Substitutions in a nanobody against a Priestia flexa tetratricopeptide repeat protein

A glutamate on one of the target's helices sat against the starting nanobody's CDR2 loop, hydrogen bonding to its backbone. The target was a tetratricopeptide repeat protein from Priestia flexa, possibly just one domain of it. All structures and outcomes here were computed predictions, not lab measurements.

Target: MIYYLRGYAYTELKEYERAEQELKESVRLDSNFHEGYYYLALLNAELNHVDEAKENVEKALEIEPANKKYQDLQRKLN

Starting nanobody: QVQLVESGGGLVQAGGSLRLSCAASGSISGIGEMGWYRQAPGKERELVAAILRLSGFTYYADSVKGRFTISRDNAKNTVYLQMNSLKPEDTAVYYCAAEELFTGLQYWGQGTQVTVSS

Modelled complex:
Amino acid sequence: MIYYLRGYAYTELKEYERAEQELKESVRLDSNFHEGYYYLALLNAELNHVDEAKENVEKALEIEPANKKYQDLQRKLN
Amino acid sequence: QVQLVESGGGLVQAGGSLRLSCAASGSISGIGEMGWYRQAPGKERELVAAILRLSGFTYYADSVKGRFTISRDNAKNTVYLQMNSLKPEDTAVYYCAAEELFTGLQYWGQGTQVTVSS
Repeated sequence: MIYYLRGYAYTELKEYERAEQELKESVRLDSNFHEGYYYLALLNAELNHVDEAKENVEKALEIEPANKKYQDLQRKLN
Repeated sequence: QVQLVESGGGLVQAGGSLRLSCAASGSISGIGEMGWYRQAPGKERELVAAILRLSGFTYYADSVKGRFTISRDNAKNTVYLQMNSLKPEDTAVYYCAAEELFTGLQYWGQGTQVTVSS
């Protein structure tokens, strides 16, 4: 929770690279946090880290395969 | 909170063009993707085009590739959809949408009608 909240605050400060680092830590500490993998993939894509984005949206889909937002993001990235 | 204001819809002959605009206001620093969806009568809402606000990466549905262009003006927090070579199949209500990076919250405009007559 702390890493997610801190990452969110960094986006409000336009410190997107730091936000990315905080999200990475959040999902590392809670590997079932499928929304976190999705948010990380979004931020990866915005920072042109496309391979990481693909990897993280795939992890979100492994946990919640029927999620339309995750499916849509995977399609956009391919 | 984010507010989306759409403009530019209308009636046009097949083969014609329209340009849609969507101005975003409010807490936009956390907005990642902006884009356009459409919904024809009796059909599900579908993604038409999207642009990532920070990177500028664009995505288009296959049905509109080569005919529609999404663009952005980050100074005005506005995205545009230039729709060329319009077909009757493009007739729908077009919705502007935005998505927050860290919450996944989606914001929607009111929708604007685009009608393409043959």

Numbering runs sequentially along each chain, without an antibody scheme. That glutamate was target E46. Nearby, binder E33 formed a salt bridge with target K76, while L101 and F102 of CDR3 lay against the helices. Each trial made substitutions in the binder and was compared with the baseline, the best design up to then.

The predicted outcome for L52F/R53L/Y59F/E100R in trial 1 was a gain. In CDR2, F52 kept the leucine's contacts with target A45 and E46 and reached L73 and K76, while F59 added target R75 to K76. L53 lost a backbone hydrogen bond to E46, and R100 only grazed the target. Broader aromatic packing plausibly helped, though no substitution was isolated. All four were carried forward.

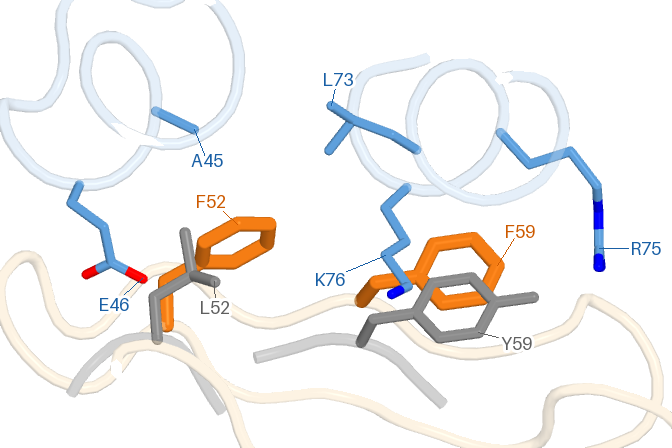
L52F and Y59F near target A45, E46, L73, R75 and K76, with old side chains gray, new ones orange and target residues blue. Throughout, dashed lines are the polar contacts of just the one model drawn; a bond that most other predictions lack is treated as absent in the text.

Trial 2, F52L/L53M/L101S/G104S, was modelled as a much weaker binder. It could not be docked reliably. Binder L101 had covered target T11, Y16, L42, L43 and E46, a largely nonpolar patch that a small polar serine would probably fill poorly. Shrinking F52 could also have contributed.

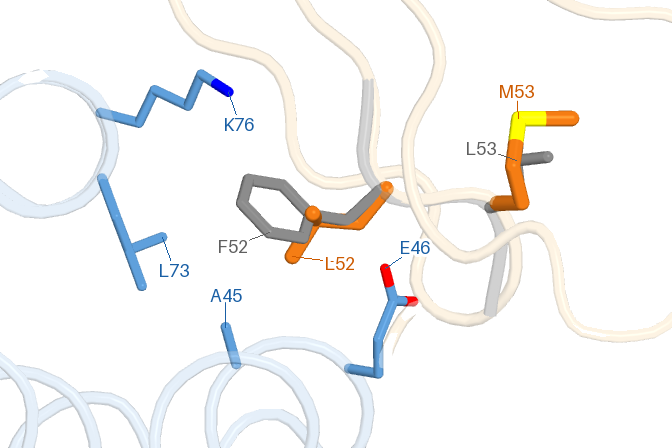
F52L and L53M laid onto the baseline pose, near target A45, E46, L73 and K76.

S29Y/G32R/F57L/L101I, trial 3, was expected to bind more weakly than the baseline. Its placement was uncertain. Of the residues replaced, only L101 had packed substantially, so isoleucine's different branching may have mattered, as may the added bulk in CDR1.

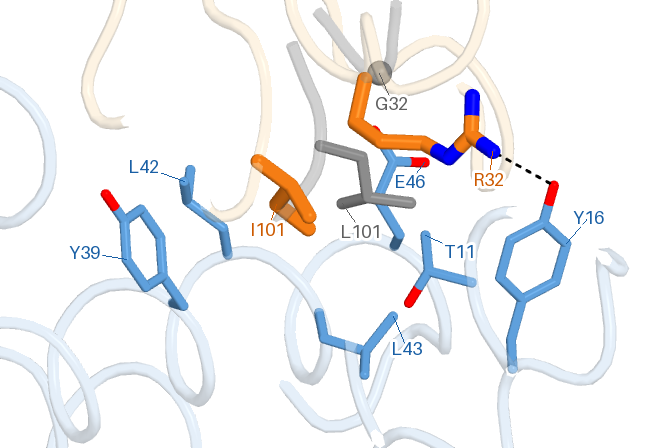
L101I and G32R near target T11, Y16, L42, L43 and E46.

In trial 4, L53Y/S55T was predicted to be detrimental. Binder L53 had brushed target E46, and S55 had rested on it. Larger side chains might have crowded this turn, but there was no dependable pose to check.

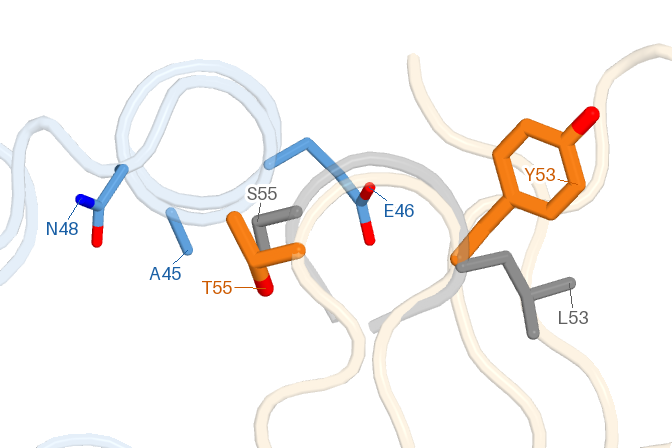
S55T and L53Y near target A45, E46 and N48.

Predicted binding for F52Q/F59Y/T103S/G104D in trial 5 was badly impaired. No convincing complex emerged. Glutamine replaced a ring that had packed against target L73 and K76, and the CDR3 substitutions altered residues whose backbones had bonded to target Y39 and K69. Either could have been costly.

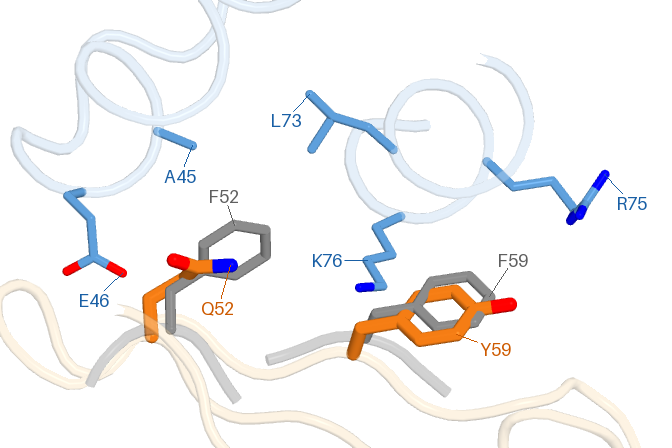
F52Q and F59Y near target A45, E46, L73, R75 and K76.

For F102L in trial 6, the computed verdict was an improved binder. Leucine kept the ring's packing on target G7, Y8, T11 and L23, and traded packing on Y4 for a backbone hydrogen bond to it. A smaller hydrophobe apparently seated better between these helices, even though binder L101 lost some contact. This became the baseline.

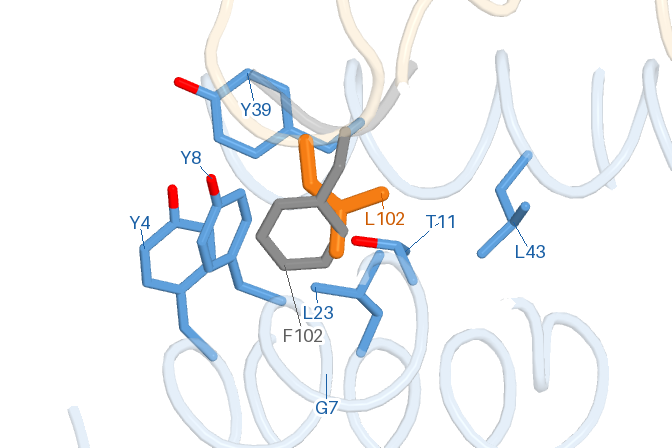
F102L among target Y4, G7, Y8, T11 and L23.

Trial 7, F52L/L53W, gave a large predicted loss. The model could not settle on a pose. Binder F52 had spanned target L42, A45, E46, L73 and K76, a reach leucine probably could not match, although the bulky tryptophan might equally have been responsible.

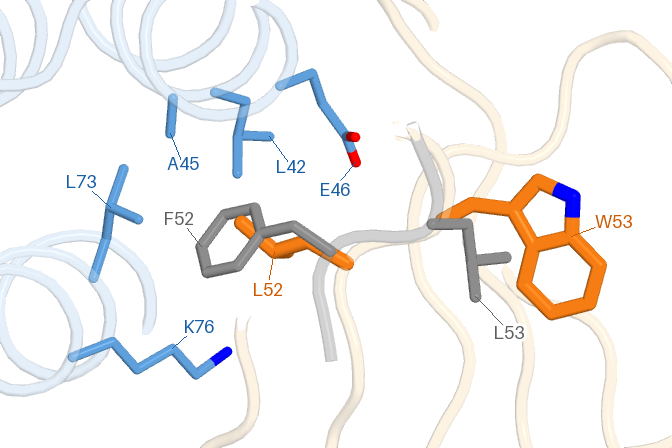
F52L and L53W near target L42, A45, E46, L73 and K76.

The G32N variant of trial 8 was computed to be a far weaker binder. Where this CDR1 glycine had hardly met target E46, asparagine packed and hydrogen bonded to it. However, binder L53 lost its backbone bond to E46, and binder F52 and E99 came off target L42. The new side chain may have disturbed more useful interactions than it supplied.

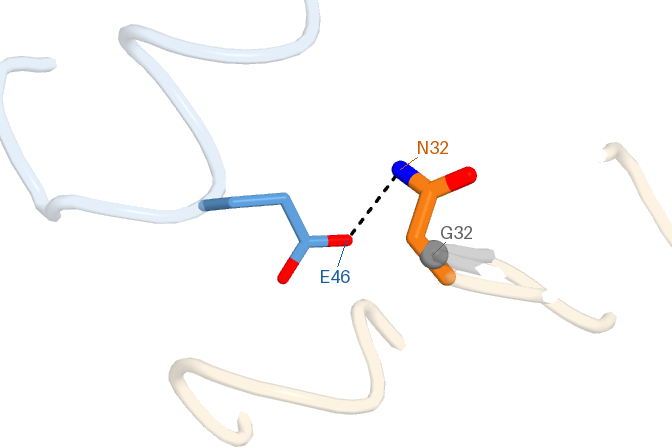
G32N beside target E46.

Against the baseline, F52Y/L54G/F57Y/L102F in trial 9 was predicted to bind much more weakly. Its pose was unreliable. It put a hydroxyl on the packed ring at binder position 52, removed L54's packing on target Y16 and E46, and reversed trial 6. Their effects could not be separated here.

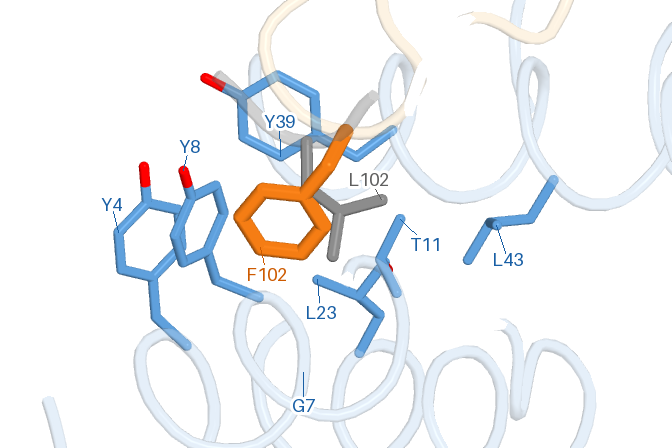
L102F among target Y4, G7, Y8, T11 and L23.

L54G/F57Y, trial 10, was predicted to benefit binding. Glycine gave up the packing on target Y16 and E46 but kept the backbone bond to E46. Position 57, formerly just skimming target K76, now packed on target V50 and L77 and hydrogen bonded to the L77 backbone. Binder F52 shifted toward L77, and framework Y37 bonded to K76, though a framework salt bridge to target K68 disappeared. Both substitutions were kept. Their result suggested that trial 9 had suffered from F52Y, L102F or both.

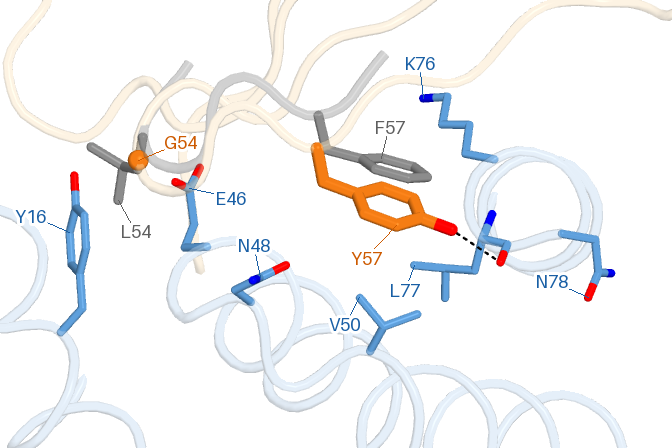
F57Y and L54G near target Y16, E46, V50, K76 and L77.

Modelled binding was impaired for S29H/L102F in trial 11. Histidine turned a marginal CDR1 contact into a hydrogen bond with target E12 and packing on K14. Phenylalanine, though, lacked the leucine's backbone bond to target Y4 and its contacts with Y39 and L43, which may have outweighed that addition.

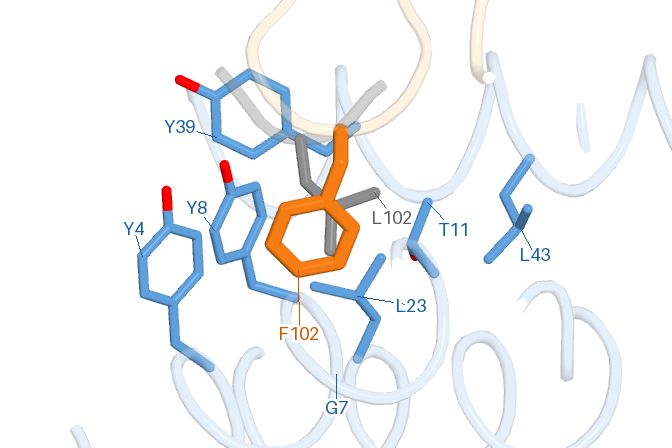
L102F among target Y4, Y8, L23, Y39 and L43.

The predicted verdict on Y57F in trial 12 was a poorer binder. The ring still lay on target V50 and L77, but the hydrogen bond to the L77 backbone was gone. Since only the hydroxyl had been removed, that bond very likely contributed to trial 10's gain.

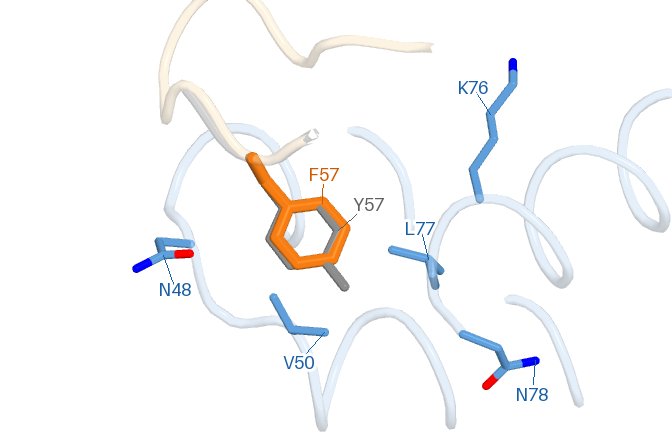
Y57F near target N48, V50, K76, L77 and N78.

L102F alone, trial 13, came out as a predicted loss. Again the backbone bond to target Y4 and the packing on Y39 and L43 disappeared. Leucine had now beaten phenylalanine in two backgrounds, suggesting that shape mattered more than size in this pocket. Trial 11's loss therefore needed no blame placed on S29H.

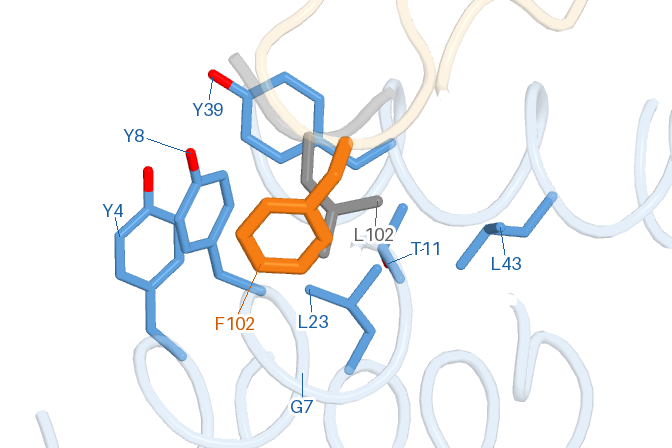
L102F in the pocket lined by target Y4, G7, Y8, T11, L23, Y39 and L43.

Trial 14's G30L/F52D/E99M/L102M was expected to be a far weaker binder. It had no trustworthy placement. Aspartate put a charge where binder F52 had met target A45, L73 and L77, and methionine could not reproduce binder E99's hydrogen bond to target Y38. Both were plausible causes, neither isolated.

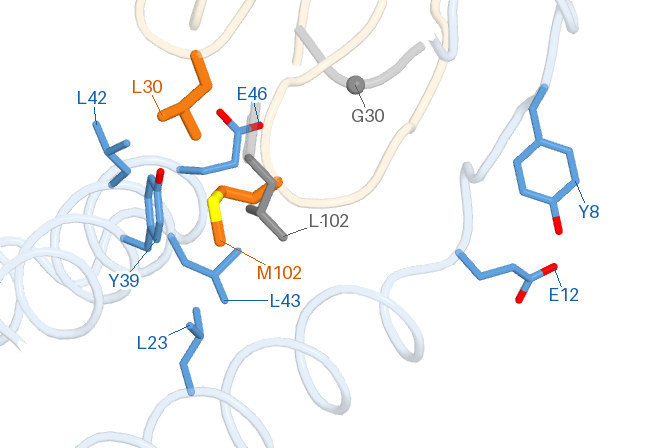
L102M and G30L near target Y8, E12, L23, Y39 and L43.

L53N/R100Y in trial 15 was modelled as binding much more weakly than the baseline. Both positions were peripheral before and after, and the only packing lost was binder F52 on target L77. The contacts did not explain so large a drop.

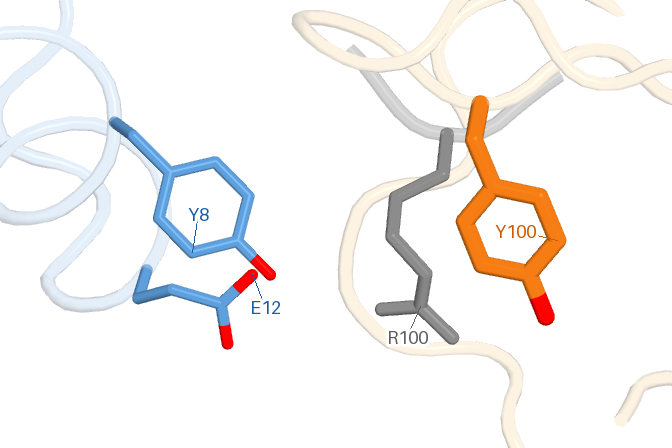
R100Y near target Y8 and E12.

For predicted binding, S29I/G30R/L53F/G104P in trial 16 was strongly detrimental. Binder R30 brought a positive charge close to target K14, which was probably repulsive. P104 preserved the backbone bond to target K69, but binder Q106 lost its packing there. I29 and F53 offered little contact in return.

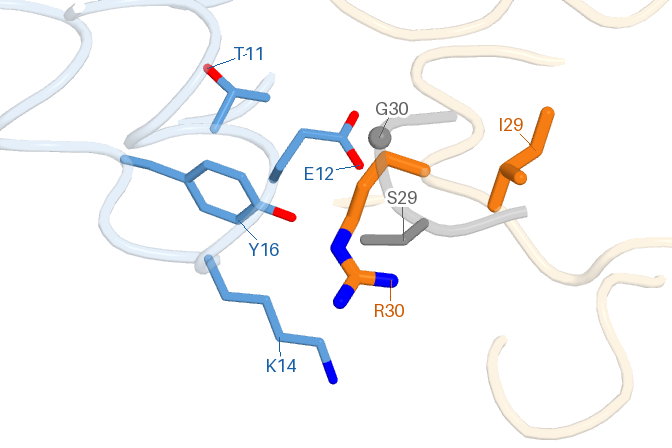
G30R and S29I near target T11, E12, K14 and Y16.

Trial 17, G54Y/E99D, left predicted binding severely impaired. Tyrosine restored packing on target Y16 and E46, but the shorter aspartate lost binder E99's contacts with target Y38 and L42, including the hydrogen bond. Binder F52 also left target K76 and L77, and binder Y37 lost its bond to K76. Either substitution could have driven that rearrangement.

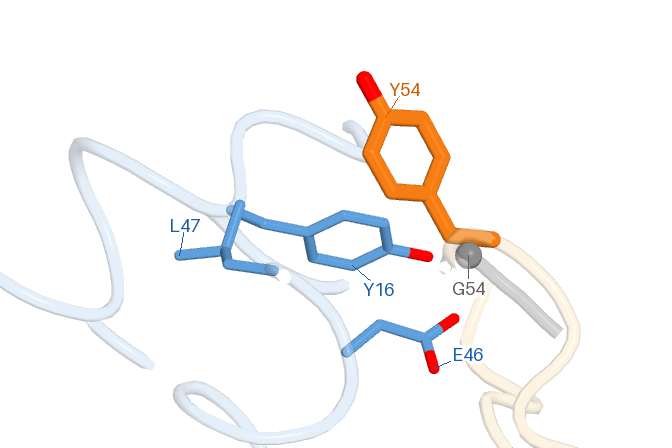
G54Y near target Y16, E46 and L47.

For F59D in trial 18, the computed verdict was a much poorer binder. Phenylalanine had packed on target R75 and K76, whereas aspartate made no lasting contact despite its complementary charge. The pose shifted, and binder E33, Y37 and L47 lost contacts with K76. These basic residues seemed to need a ring against their long aliphatic stems.

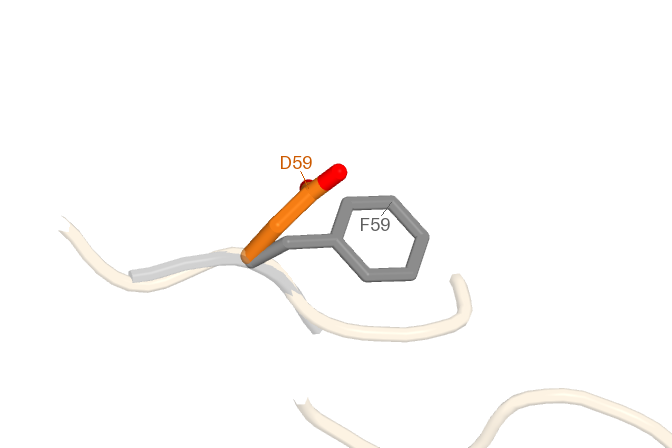
F59D, with the old binder laid onto the new pose.

The best design overall came from trial 10 and carried L52F/R53L/L54G/F57Y/Y59F/E100R/F102L. It was predicted to bind far better than the start, with moderate confidence in the interface.

Final nanobody: QVQLVESGGGLVQAGGSLRLSCAASGSISGIGEMGWYRQAPGKERELVAAIFLGSGYTFYADSVKGRFTISRDNAKNTVYLQMNSLKPEDTAVYYCAAERLLTGLQYWGQGTQVTVSS

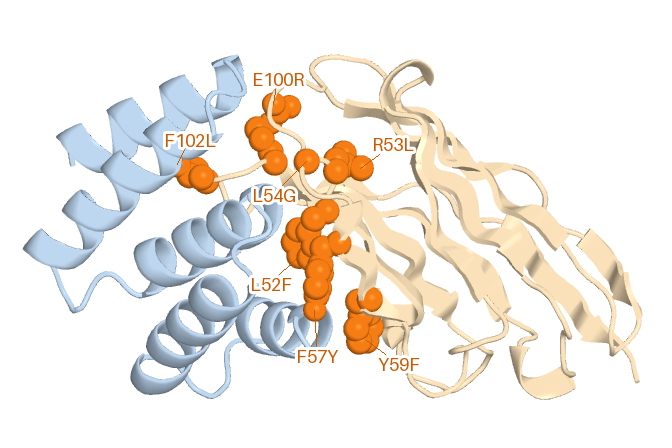
The whole final complex, with the target pale blue, the binder pale orange and side chains that differ from the start as orange spheres.

The predictions favored enclosing target K76, with binder F52 and F59 packing on it and E33 and Y37 supplying polar partners. They favored tyrosine at binder position 57, its hydroxyl reaching the target's L77 backbone, and leucine over phenylalanine at 102, in the pocket between target Y8, L23 and L43. The best design also kept binder L101 on target Y16 and L42, E99 bonded to target Y38, and the CDR2 backbone bonded to target E46. Support for those features and for F52 was less direct, since none was varied alone.

The clearest things to avoid, in these models, were aspartate at binder position 59, asparagine in place of G32, and phenylalanine at 57 or 102. Replacing F52 or putting arginine beside target K14 also accompanied large predicted losses, though only in combination with other substitutions.